Student: The target is an MBL fold metallo-hydrolase from the PVC group: MNIKSVIVGAFETNCYIVWNKENQAIVIDPGDEAERILAEIKKYNLSVIRYMLTHGHVDHITAVRKLSAHMPASVIIHKADAEWAFTSENSFEPYYSAPEKPSLLQFYPGDGSSILEEEGMRCRILYTPGHTPGSVCLYFPDESLLFSGDTLFAGSVGRTDLPGGDSLMLKSSLQKLMELPDRVIVYPGHGLATSIASEKENNPFLSGSAEAF

The starting nanobody, numbered sequentially along its chain, is: DVQLVESGGGLVQPGGSLRLSCAASGRTIRFYPTGWFRQAPGKEREFVVAIRNTGTTKDAVSLEGRFTISRDNAKNTVYLQINSLRPEDTAVYYCASAGGGGGFPYPIQEFYDYWGQGTLVTVSS

In silico complex, binder last:
């Protein structure tokens, strides 16, 4: 499985493009700059089979309508975030206007531990609320990869002081992530990649040496 | 209670250098992104430079690399080194720290939750 990151938008969100040997791709968190994301897809001759959203904040979803209109595939998000993600309440002016709803919107099955298989790419959907009510992490066990959205970062964790955030839920969600194998590489919604091992050893928000508010 | 206290401002000659300090209390500053902003008379506050918890830095491209951020973890203090000072650098300089959690919104002041009172830098003509 191949991975390309594209840093997009004013909030510098990591959009991930992952693909198999047949050039079938999943796009994760296409947050802005649909034309730049599309150019990367075309550069590698990829066919998009799914758009997967880790959560509903504008900086992770704003390009998905335009991109999915050009390269049609279903868009999947957790139902708890779908309630507000594509409404006028989800904006951060002047940086992001309210995102438009894609034509084919689907919801992750269940409320955790669900497995989606897309053309040989097995993804376990981990329900990890706290940053938002519908935050998920996308775990690829065969490749030992985790796309953590805004739940876990290198040396930090997601903020919980925005609408719908919950610090106790985030703590519980982070404990769930700490149960993953140490070798798992973490691709966060912002900033540098890390690993479960590194964050268990060095993350001050996991050890309690730091607190988010 | 997080507090940030800037110091080191004053009157300097064009072409000179100045180092500003931001002493932090109430948090271990190296765990959080920290940035410097400035506000010239009659202008909006603008981004200068920031340092992430990982030690990575980013500066405003328009400032041509003349502004450098560093951190002294033992003193819980962040510094702004200003070189080749120009009259247009006259401003109140603010230290800011992002709240817990989250990505790195370093040029966007709305993501910084704690602000110092500011220190005035005046570059003579």
């Amino acid at each position: 499985m191949n991975i390309k990151s594209v840093i997009v938008g004013a909030f510098e969100t990591n959009c991930y493009i992952v693909w198999n040997k047949e050039n079938q791709a999943i796009v994760i968190d296409p947050g802005d700059e649909a034309e730049r994301i599309l150019a990367e897809i075309k550069k590698y001759n990829l066919s998009v089979i799914r758009y997967m959203l880790t959560h509903g904040h504008v900086d992770h979803i704003t390009a998905v309508r335009k991109l999915s209109a050009h390269m049609p595939a279903s868009v999947i998000i957790h139902k708890a975030d779908a309630e507000w993600a594509f409404t006028s309440e989800n904006s951060f002016e002047p940086y992001y206007s309210a995102p438009e709803k894609p034509s084919l919107l689907q919801f992750y099955p269940g409320d955790g531990s669900s497995i989606l298989e897309e053309e040989g790419m097995r993804c376990r959907i981990l329900y990890t609320p706290g940053h938002t009510p519908g935050s998920v992490c996308l775990y690829f066990p065969d490749e030992s990869l985790l796309f953590s959205g805004d739940t876990l970062f290198a040396g930090s964790v997601g903020r919980t002081d925005l609408p719908g955030g919950d610090s106790l839920m985030l703590k519980s969600s982070l404990q769930k992530l700490m149960e993953l194998p140490d070798r798992v590489i973490v691709y966060p919604g912002h900033g540098l990649a890390t690993s479960i091992a590194s964050e268990k050893e060095n993350n001050p928000f996991l050890s309690g040496s730091a607190e988010a508010f | 209670d997080v507090q940030l206290v800037e110091s080191g401002g004053g009157l300097v000659q064009p072409g000179g250098s100045l180092r500003l300090s931001c002493a932090a209390s109430g948090r271990t500053i190296r765990f959080y992104p920290t940035g410097w902003f400035r506000q010239a008379p009659g202008k909006e506050r603008e981004f200068v430079v920031a340092i992430r918890n990982t030690g990575t830095t980013k500066d405003a491209v328009s400032l041509e690399g003349r502004f450098t951020i560093s951190r002294d973890n033992a003193k819980n203090t962040v510094y702004l080194q200003i070189n080749s000072l120009r009259p247009e650098d006259t401003a109140v300089y603010y230290c800011a720290s992002a709240g817990g959690g989250g990505g790195f919104p370093y040029p966007i002041q709305e993501f910084y939750d704690y602000w110092g009172q500011g220190t005035l830098v005046t570059v003579s003509s």

All structures and binding outcomes here are predictions, with no experimental measurements behind them.

If the binder adopts Y32L/K58H, is that worth keeping?

Tutor: No, predicted binding declines. In the starting binder, Tyr32 rests against target Phe205 and hydrogen-bonds to the backbone of target Glu211, while Lys58 forms a salt bridge with target Glu12. Leucine lacks the hydroxyl and histidine is mostly uncharged, so both polar links may suffer, though the variant has no reliable pose to show it.

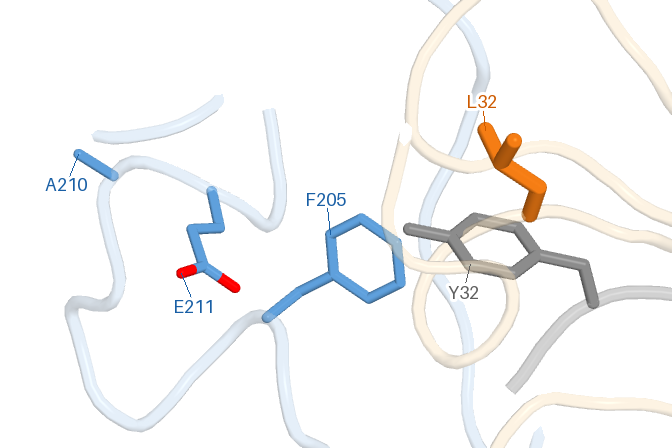
Y32L is shown near target Phe205, Ala210 and Glu211, with the old side chain gray, the new one orange and target residues blue. The close-ups each come from a single predicted structure, whose polar contacts are dashed; the text follows the consensus of the predictions, so the two can differ.

Student: Does E110Y/F111Y raise, lower or preserve binding?

Tutor: It lowers predicted binding sharply. Binder Glu110 only grazes target Phe92, but binder Phe111 lies against target Phe11 and Phe92. A hydroxyl may suit that aromatic patch poorly, but the variant's placement is uncertain and either mutation could be responsible.

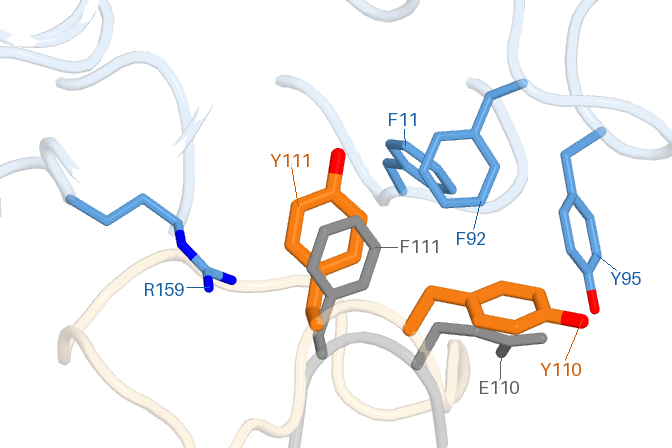
E110Y/F111Y is shown with target Phe11, Phe92, Tyr95 and Arg159.

Student: If the running best acquires F31Y/Y32R, which way does binding move?

Tutor: Probably nowhere; the prediction is about level, so the starting design stays. The pose shifts, and binder residue 31 trades target Pro204, Ser209 and Ala210 for Glu211 and Ala212. Binder Arg32 keeps the bond to target Glu211's backbone but loses target Phe205. New contacts, including binder Thr28 with target Glu211, may offset the losses.

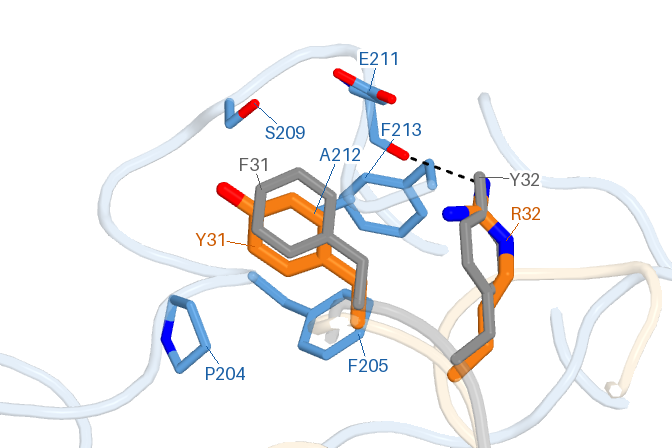
F31Y/Y32R is shown near target Pro204, Phe205, Glu211 and Ala212, with the old binder laid onto the new pose.

Student: Should I expect Y32F/G102R to leave binding intact or change it?

Tutor: Expect a large change for the worse. Binder residue 32 loses its hydroxyl, the likely link to target Glu211. Binder Gly102 skims target Phe153, Ser156 and Val157, where arginine may not fit. Both explanations are inferences, since no dependable pose emerges.

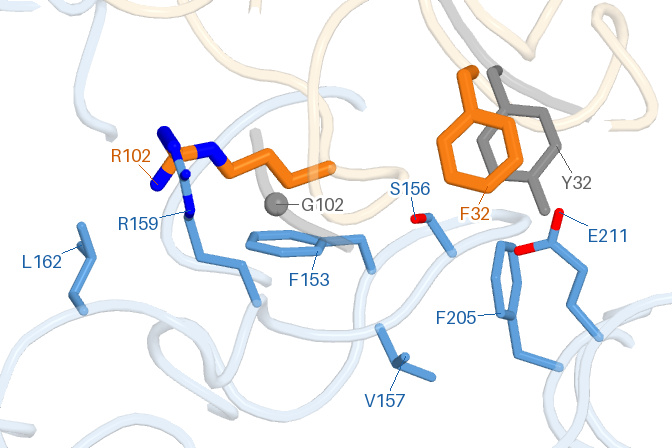
Y32F/G102R is shown with target Phe153, Ser156, Val157, Phe205 and Glu211.

Student: What happens when the binder carries Y32I/G101S?

Tutor: Predicted binding deteriorates, and the variant cannot be placed with confidence. Isoleucine cannot reproduce a side-chain hydrogen bond from binder Tyr32. Binder Gly101 lies lightly against target Ser156, Val157 and Phe205, where even serine might crowd the loop.

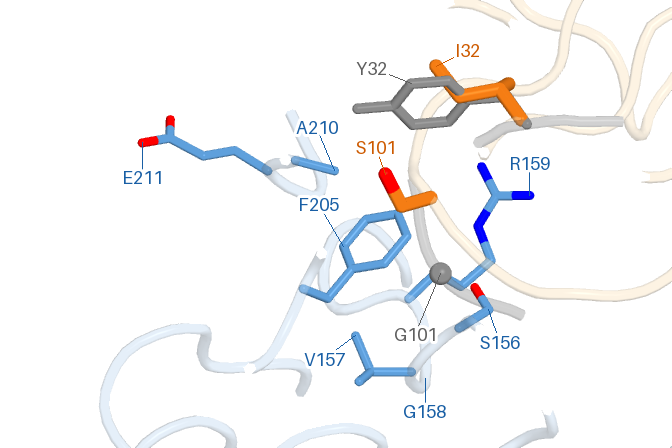
Y32I/G101S is laid onto the earlier pose, near target Ser156, Val157, Phe205 and Glu211.

Student: Would F31Y/P107F be worth keeping?

Tutor: Yes, predicted binding improves, and this becomes the running best. Binder Pro107, in CDR3, has no lasting contact, whereas phenylalanine reaches target Ala10, Phe11 and Tyr95. Binder Tyr31 keeps the old contacts with target Pro204, Ser209 and Ala210, and binder Gly103 gains a backbone hydrogen bond to target His190. Covering the aromatic patch plausibly helps, though neither mutation is tested alone.

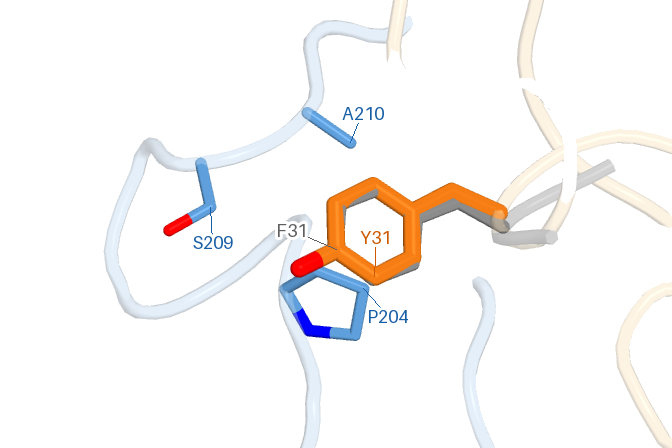
F31Y is shown with target Pro204, Ser209 and Ala210.

Student: Tell me whether F107V/Y114S raises, lowers or preserves binding.

Tutor: It lowers predicted binding greatly. Binder Val107, apparently too short, loses target Ala10, Phe11 and Tyr95. The salt bridge from binder Asp113 to target Arg159 also goes, as do hydrogen bonds to target Ala154 and Val157. Binder residue 114 makes no stable contact in either form, but might support the loop.

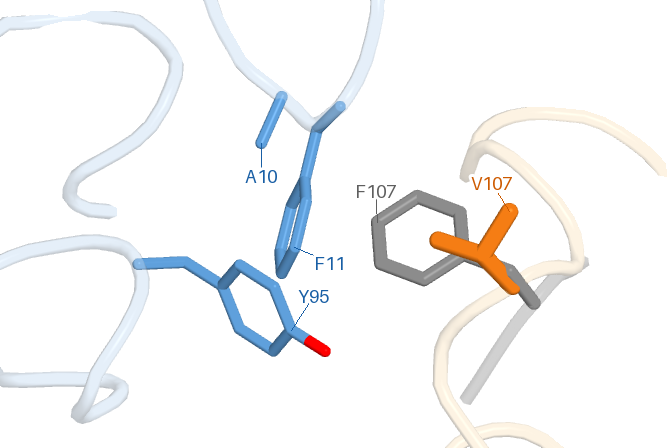
F107V is shown with target Ala10, Phe11 and Tyr95.

Student: Suppose the running best gains G100P/Q109P. Where does binding go?

Tutor: Upward, the prediction says, and both mutations are carried forward. Binder Gly100 only brushes the surface, while proline nestles against target Val157, Phe205, Ala212 and Phe213. Backbone bonds to target Ser156 and Val157 pass from binder Gly102 to Gly101, and the one to target His190 is lost. Proline may fill a hydrophobic hollow and stiffen CDR3. Binder residue 109 stays off the interface, so any contribution is probably indirect.

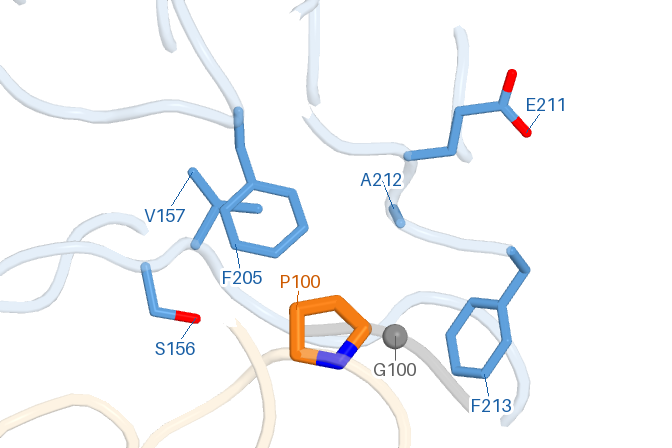
G100P is shown with target Val157, Phe205, Ala212 and Phe213.

Student: Should G102L/G103Y change binding or leave it intact?

Tutor: It changes predicted binding for the worse. Both binder glycines sit lightly by target Phe153 and His190. Afterwards, binder Leu102 just reaches target Arg159, binder Tyr103 leans on target His190, and binder Phe104 gains target Phe11. These contacts don't explain the decline; perhaps the turn needs glycine's flexibility.

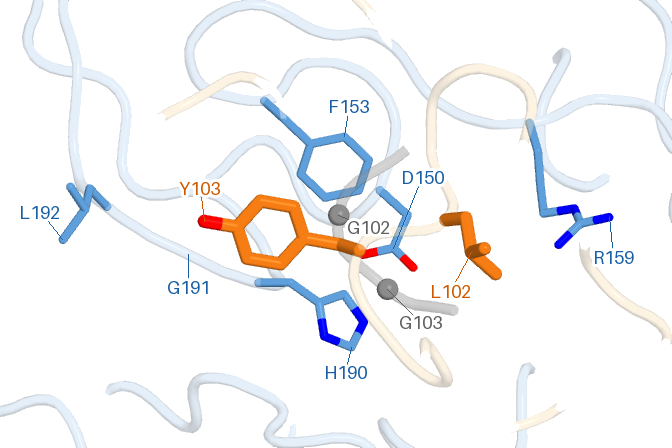
G102L/G103Y is shown with target Phe153, Arg159 and His190.

Student: What becomes of binding with Y31W/F111D?

Tutor: It is predicted to deteriorate badly. Binder Trp31 keeps most of tyrosine's partners but loses target Phe205. Binder Phe111, which in the running best touches target Phe92, Arg159 and Leu162, gives way to an aspartate salt-bridged to that arginine. The charge pair may be poor compensation for lost hydrophobic packing, although tryptophan could share the blame.

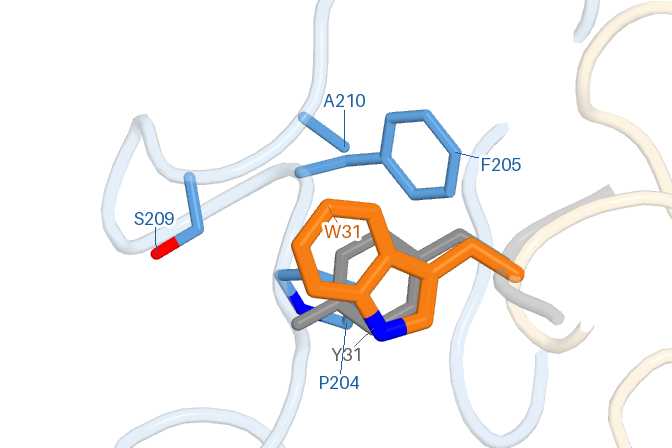
Y31W is shown with target Pro204, Phe205, Ser209 and Ala210.

Student: Is T54S/Y106K worth adopting?

Tutor: No, modelled binding declines. Binder residue 54 loses its slight touch on target Ala154, while binder residue 106 goes from grazing target Glu12 to forming a salt bridge with it. The contacts give no clear reason. Binder Lys58 already pairs with that glutamate, so another lysine may add little.

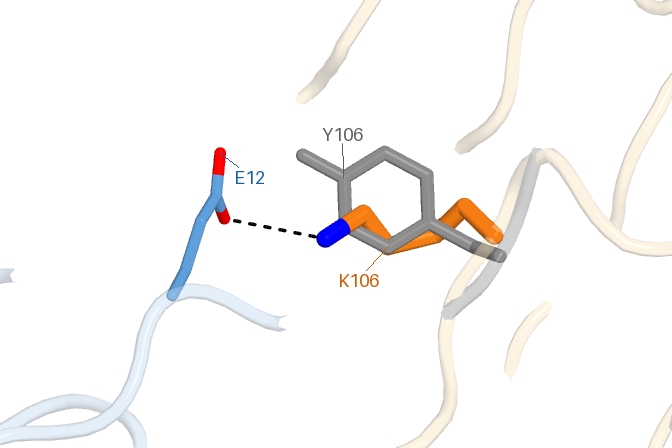
Y106K is shown with target Glu12.

Student: Does K58R/P100Q go up, down or stay level, and should we take P100M/F111Y first?

Tutor: Taking P100M/F111Y first, it lowers predicted binding. Binder Met100 keeps target Ala212 and Phe213 but leaves Val157 and Phe205 for Arg159, Thr160 and Asp161. Binder Tyr111 loses target Leu162, and binder Gly101 loses its backbone bond to target Val157. A looser loop or the added hydroxyl could account for it.

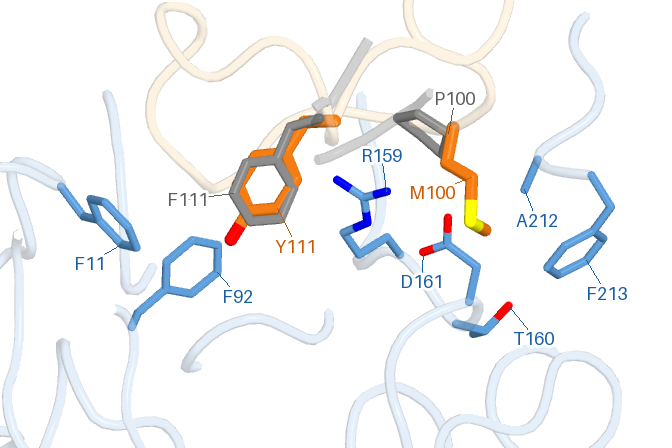
P100M/F111Y is shown with target Phe92, Arg159, Asp161, Ala212 and Phe213.

Student: And if the running best acquires K58R/P100Q, which way does binding move?

Tutor: It stays about flat in the prediction, so the running best is unchanged. Binder Arg58 keeps the salt bridge to target Glu12 and adds packing there. Binder Gln100 gives up target Val157 and Phe205 but hydrogen-bonds to the backbone of target Arg159, while binder Gly101 again loses its bond to target Val157. Gains and losses may cancel.

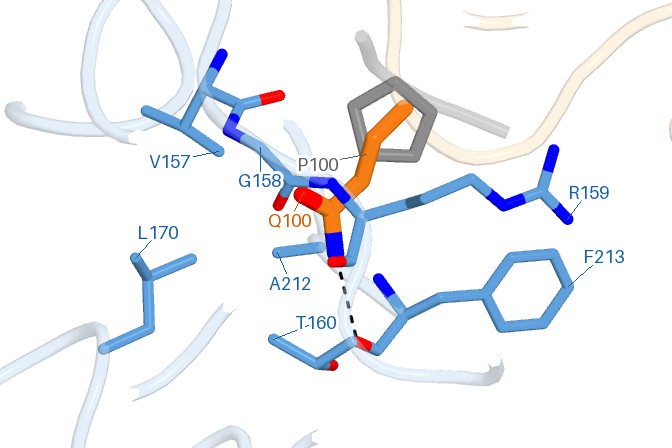
P100Q is shown with target Val157, Gly158, Arg159, Ala212 and Phe213.

Student: Should I expect G99V/G101F to leave binding intact?

Tutor: No, expect it to become much worse. Binder Val99 rests on target Phe205 and Ala212, where glycine made little contact, and binder Phe101 meets target Gly158, Arg159 and Phe213. But binder Gly101's backbone bonds to target Ser156 and Val157 disappear, as do binder Asn53's bonds to target Ala154 and Gly155. The bulk seems to disrupt this close fit, despite a new bond from binder Pro100 to target Ser156.

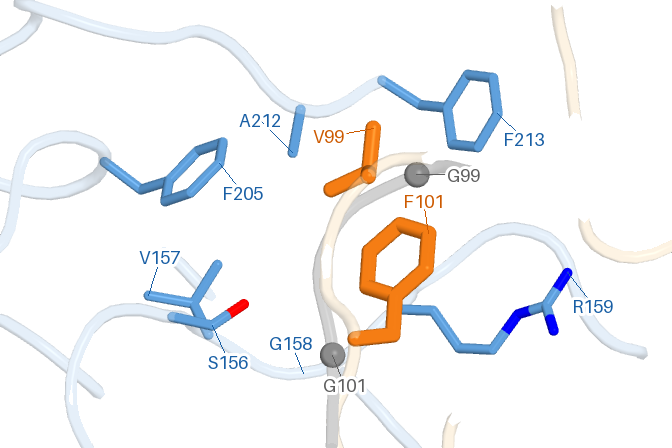
G99V/G101F is shown with target Ser156, Val157, Arg159, Phe205 and Phe213.

Student: What happens with N53R/F107V?

Tutor: Predicted binding falls steeply, leaving no trustworthy pose. Binder Asn53 bonds to the backbone of target Ala154 and Gly155, a short reach that arginine may overshoot. Valine also removes the binder ring covering target Ala10, Phe11 and Tyr95, so arginine's own effect is unknown.

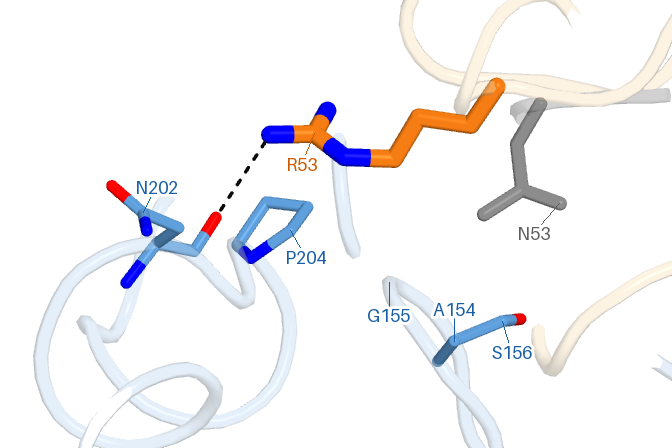
N53R is shown with target Ala154, Gly155 and Ser156.

Student: If R52L/F104Y is adopted, is it worth keeping?

Tutor: Yes, predicted binding improves greatly, making this the running best. Binder Phe104 hardly reaches target Arg159, whereas tyrosine settles against target Phe11, Glu12 and His190. Binder Arg52, salt-bridged to target Glu12 at the start, only grazes it by now, so leucine may sacrifice little by making no steady contact. Binder Thr54 and Tyr106 gain packing on target Leu192 and Glu12, respectively. Tyrosine plausibly suits this partly aromatic, partly polar site, but the gain belongs to the pair.

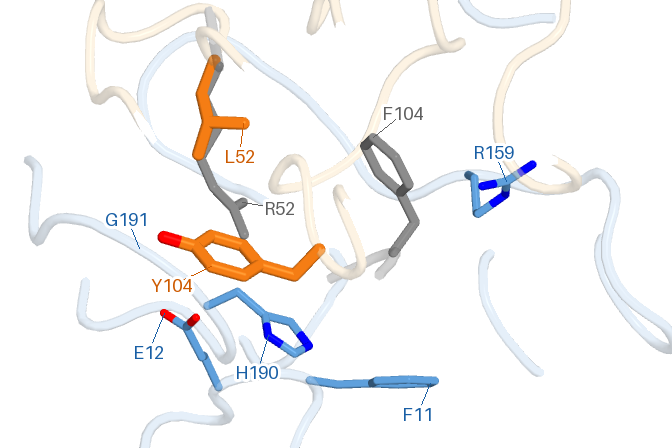
R52L/F104Y is shown with target Phe11, Glu12, Arg159 and His190.

Student: Which design is best overall?

Tutor: The one carrying F31Y/R52L/G100P/F104Y/P107F/Q109P, predicted to bind far better than the start, with a confidently modelled interface: DVQLVESGGGLVQPGGSLRLSCAASGRTIRYYPTGWFRQAPGKEREFVVAILNTGTTKDAVSLEGRFTISRDNAKNTVYLQINSLRPEDTAVYYCASAGPGGGYPYFIPEFYDYWGQGTLVTVSS

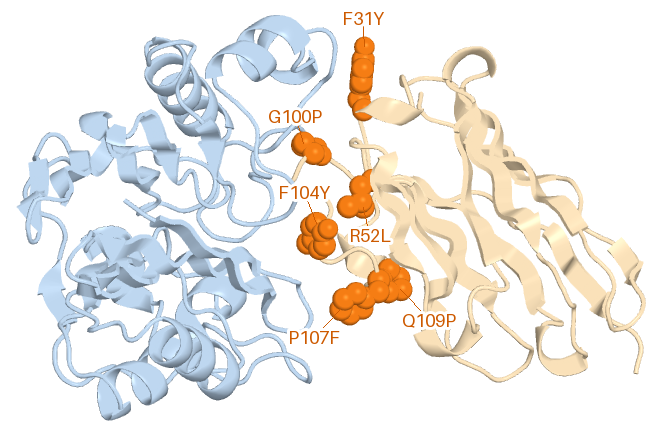
The final complex is shown with the target pale blue, the binder pale orange and side chains that differ from the start as orange spheres.

Student: So what does this target want from a binder?

Tutor: The predictions favor aromatic and hydrophobic cover for target Phe11, Phe92 and Tyr95, supplied by binder Tyr104, Phe107, Ile108 and Phe111. Along target Pro204 to Phe213, they favor phenylalanine or tyrosine at binder position 31, tyrosine at 32 and proline at 100, though arginine at 32 and glutamine at 100 each hold level in a paired variant.

They also favor keeping the polar anchors: binder Asn53 on the backbone of target Ala154 and Gly155, binder Gly101 on target Ser156 and Val157, and lysine or arginine at binder position 58 facing target Glu12. They disfavor variants that replace the binder's glycines at 101 to 103, shrink Phe107 or make Phe111 more polar, even when new contacts appear. Because every mutation comes paired with another, these preferences for single positions remain inferences.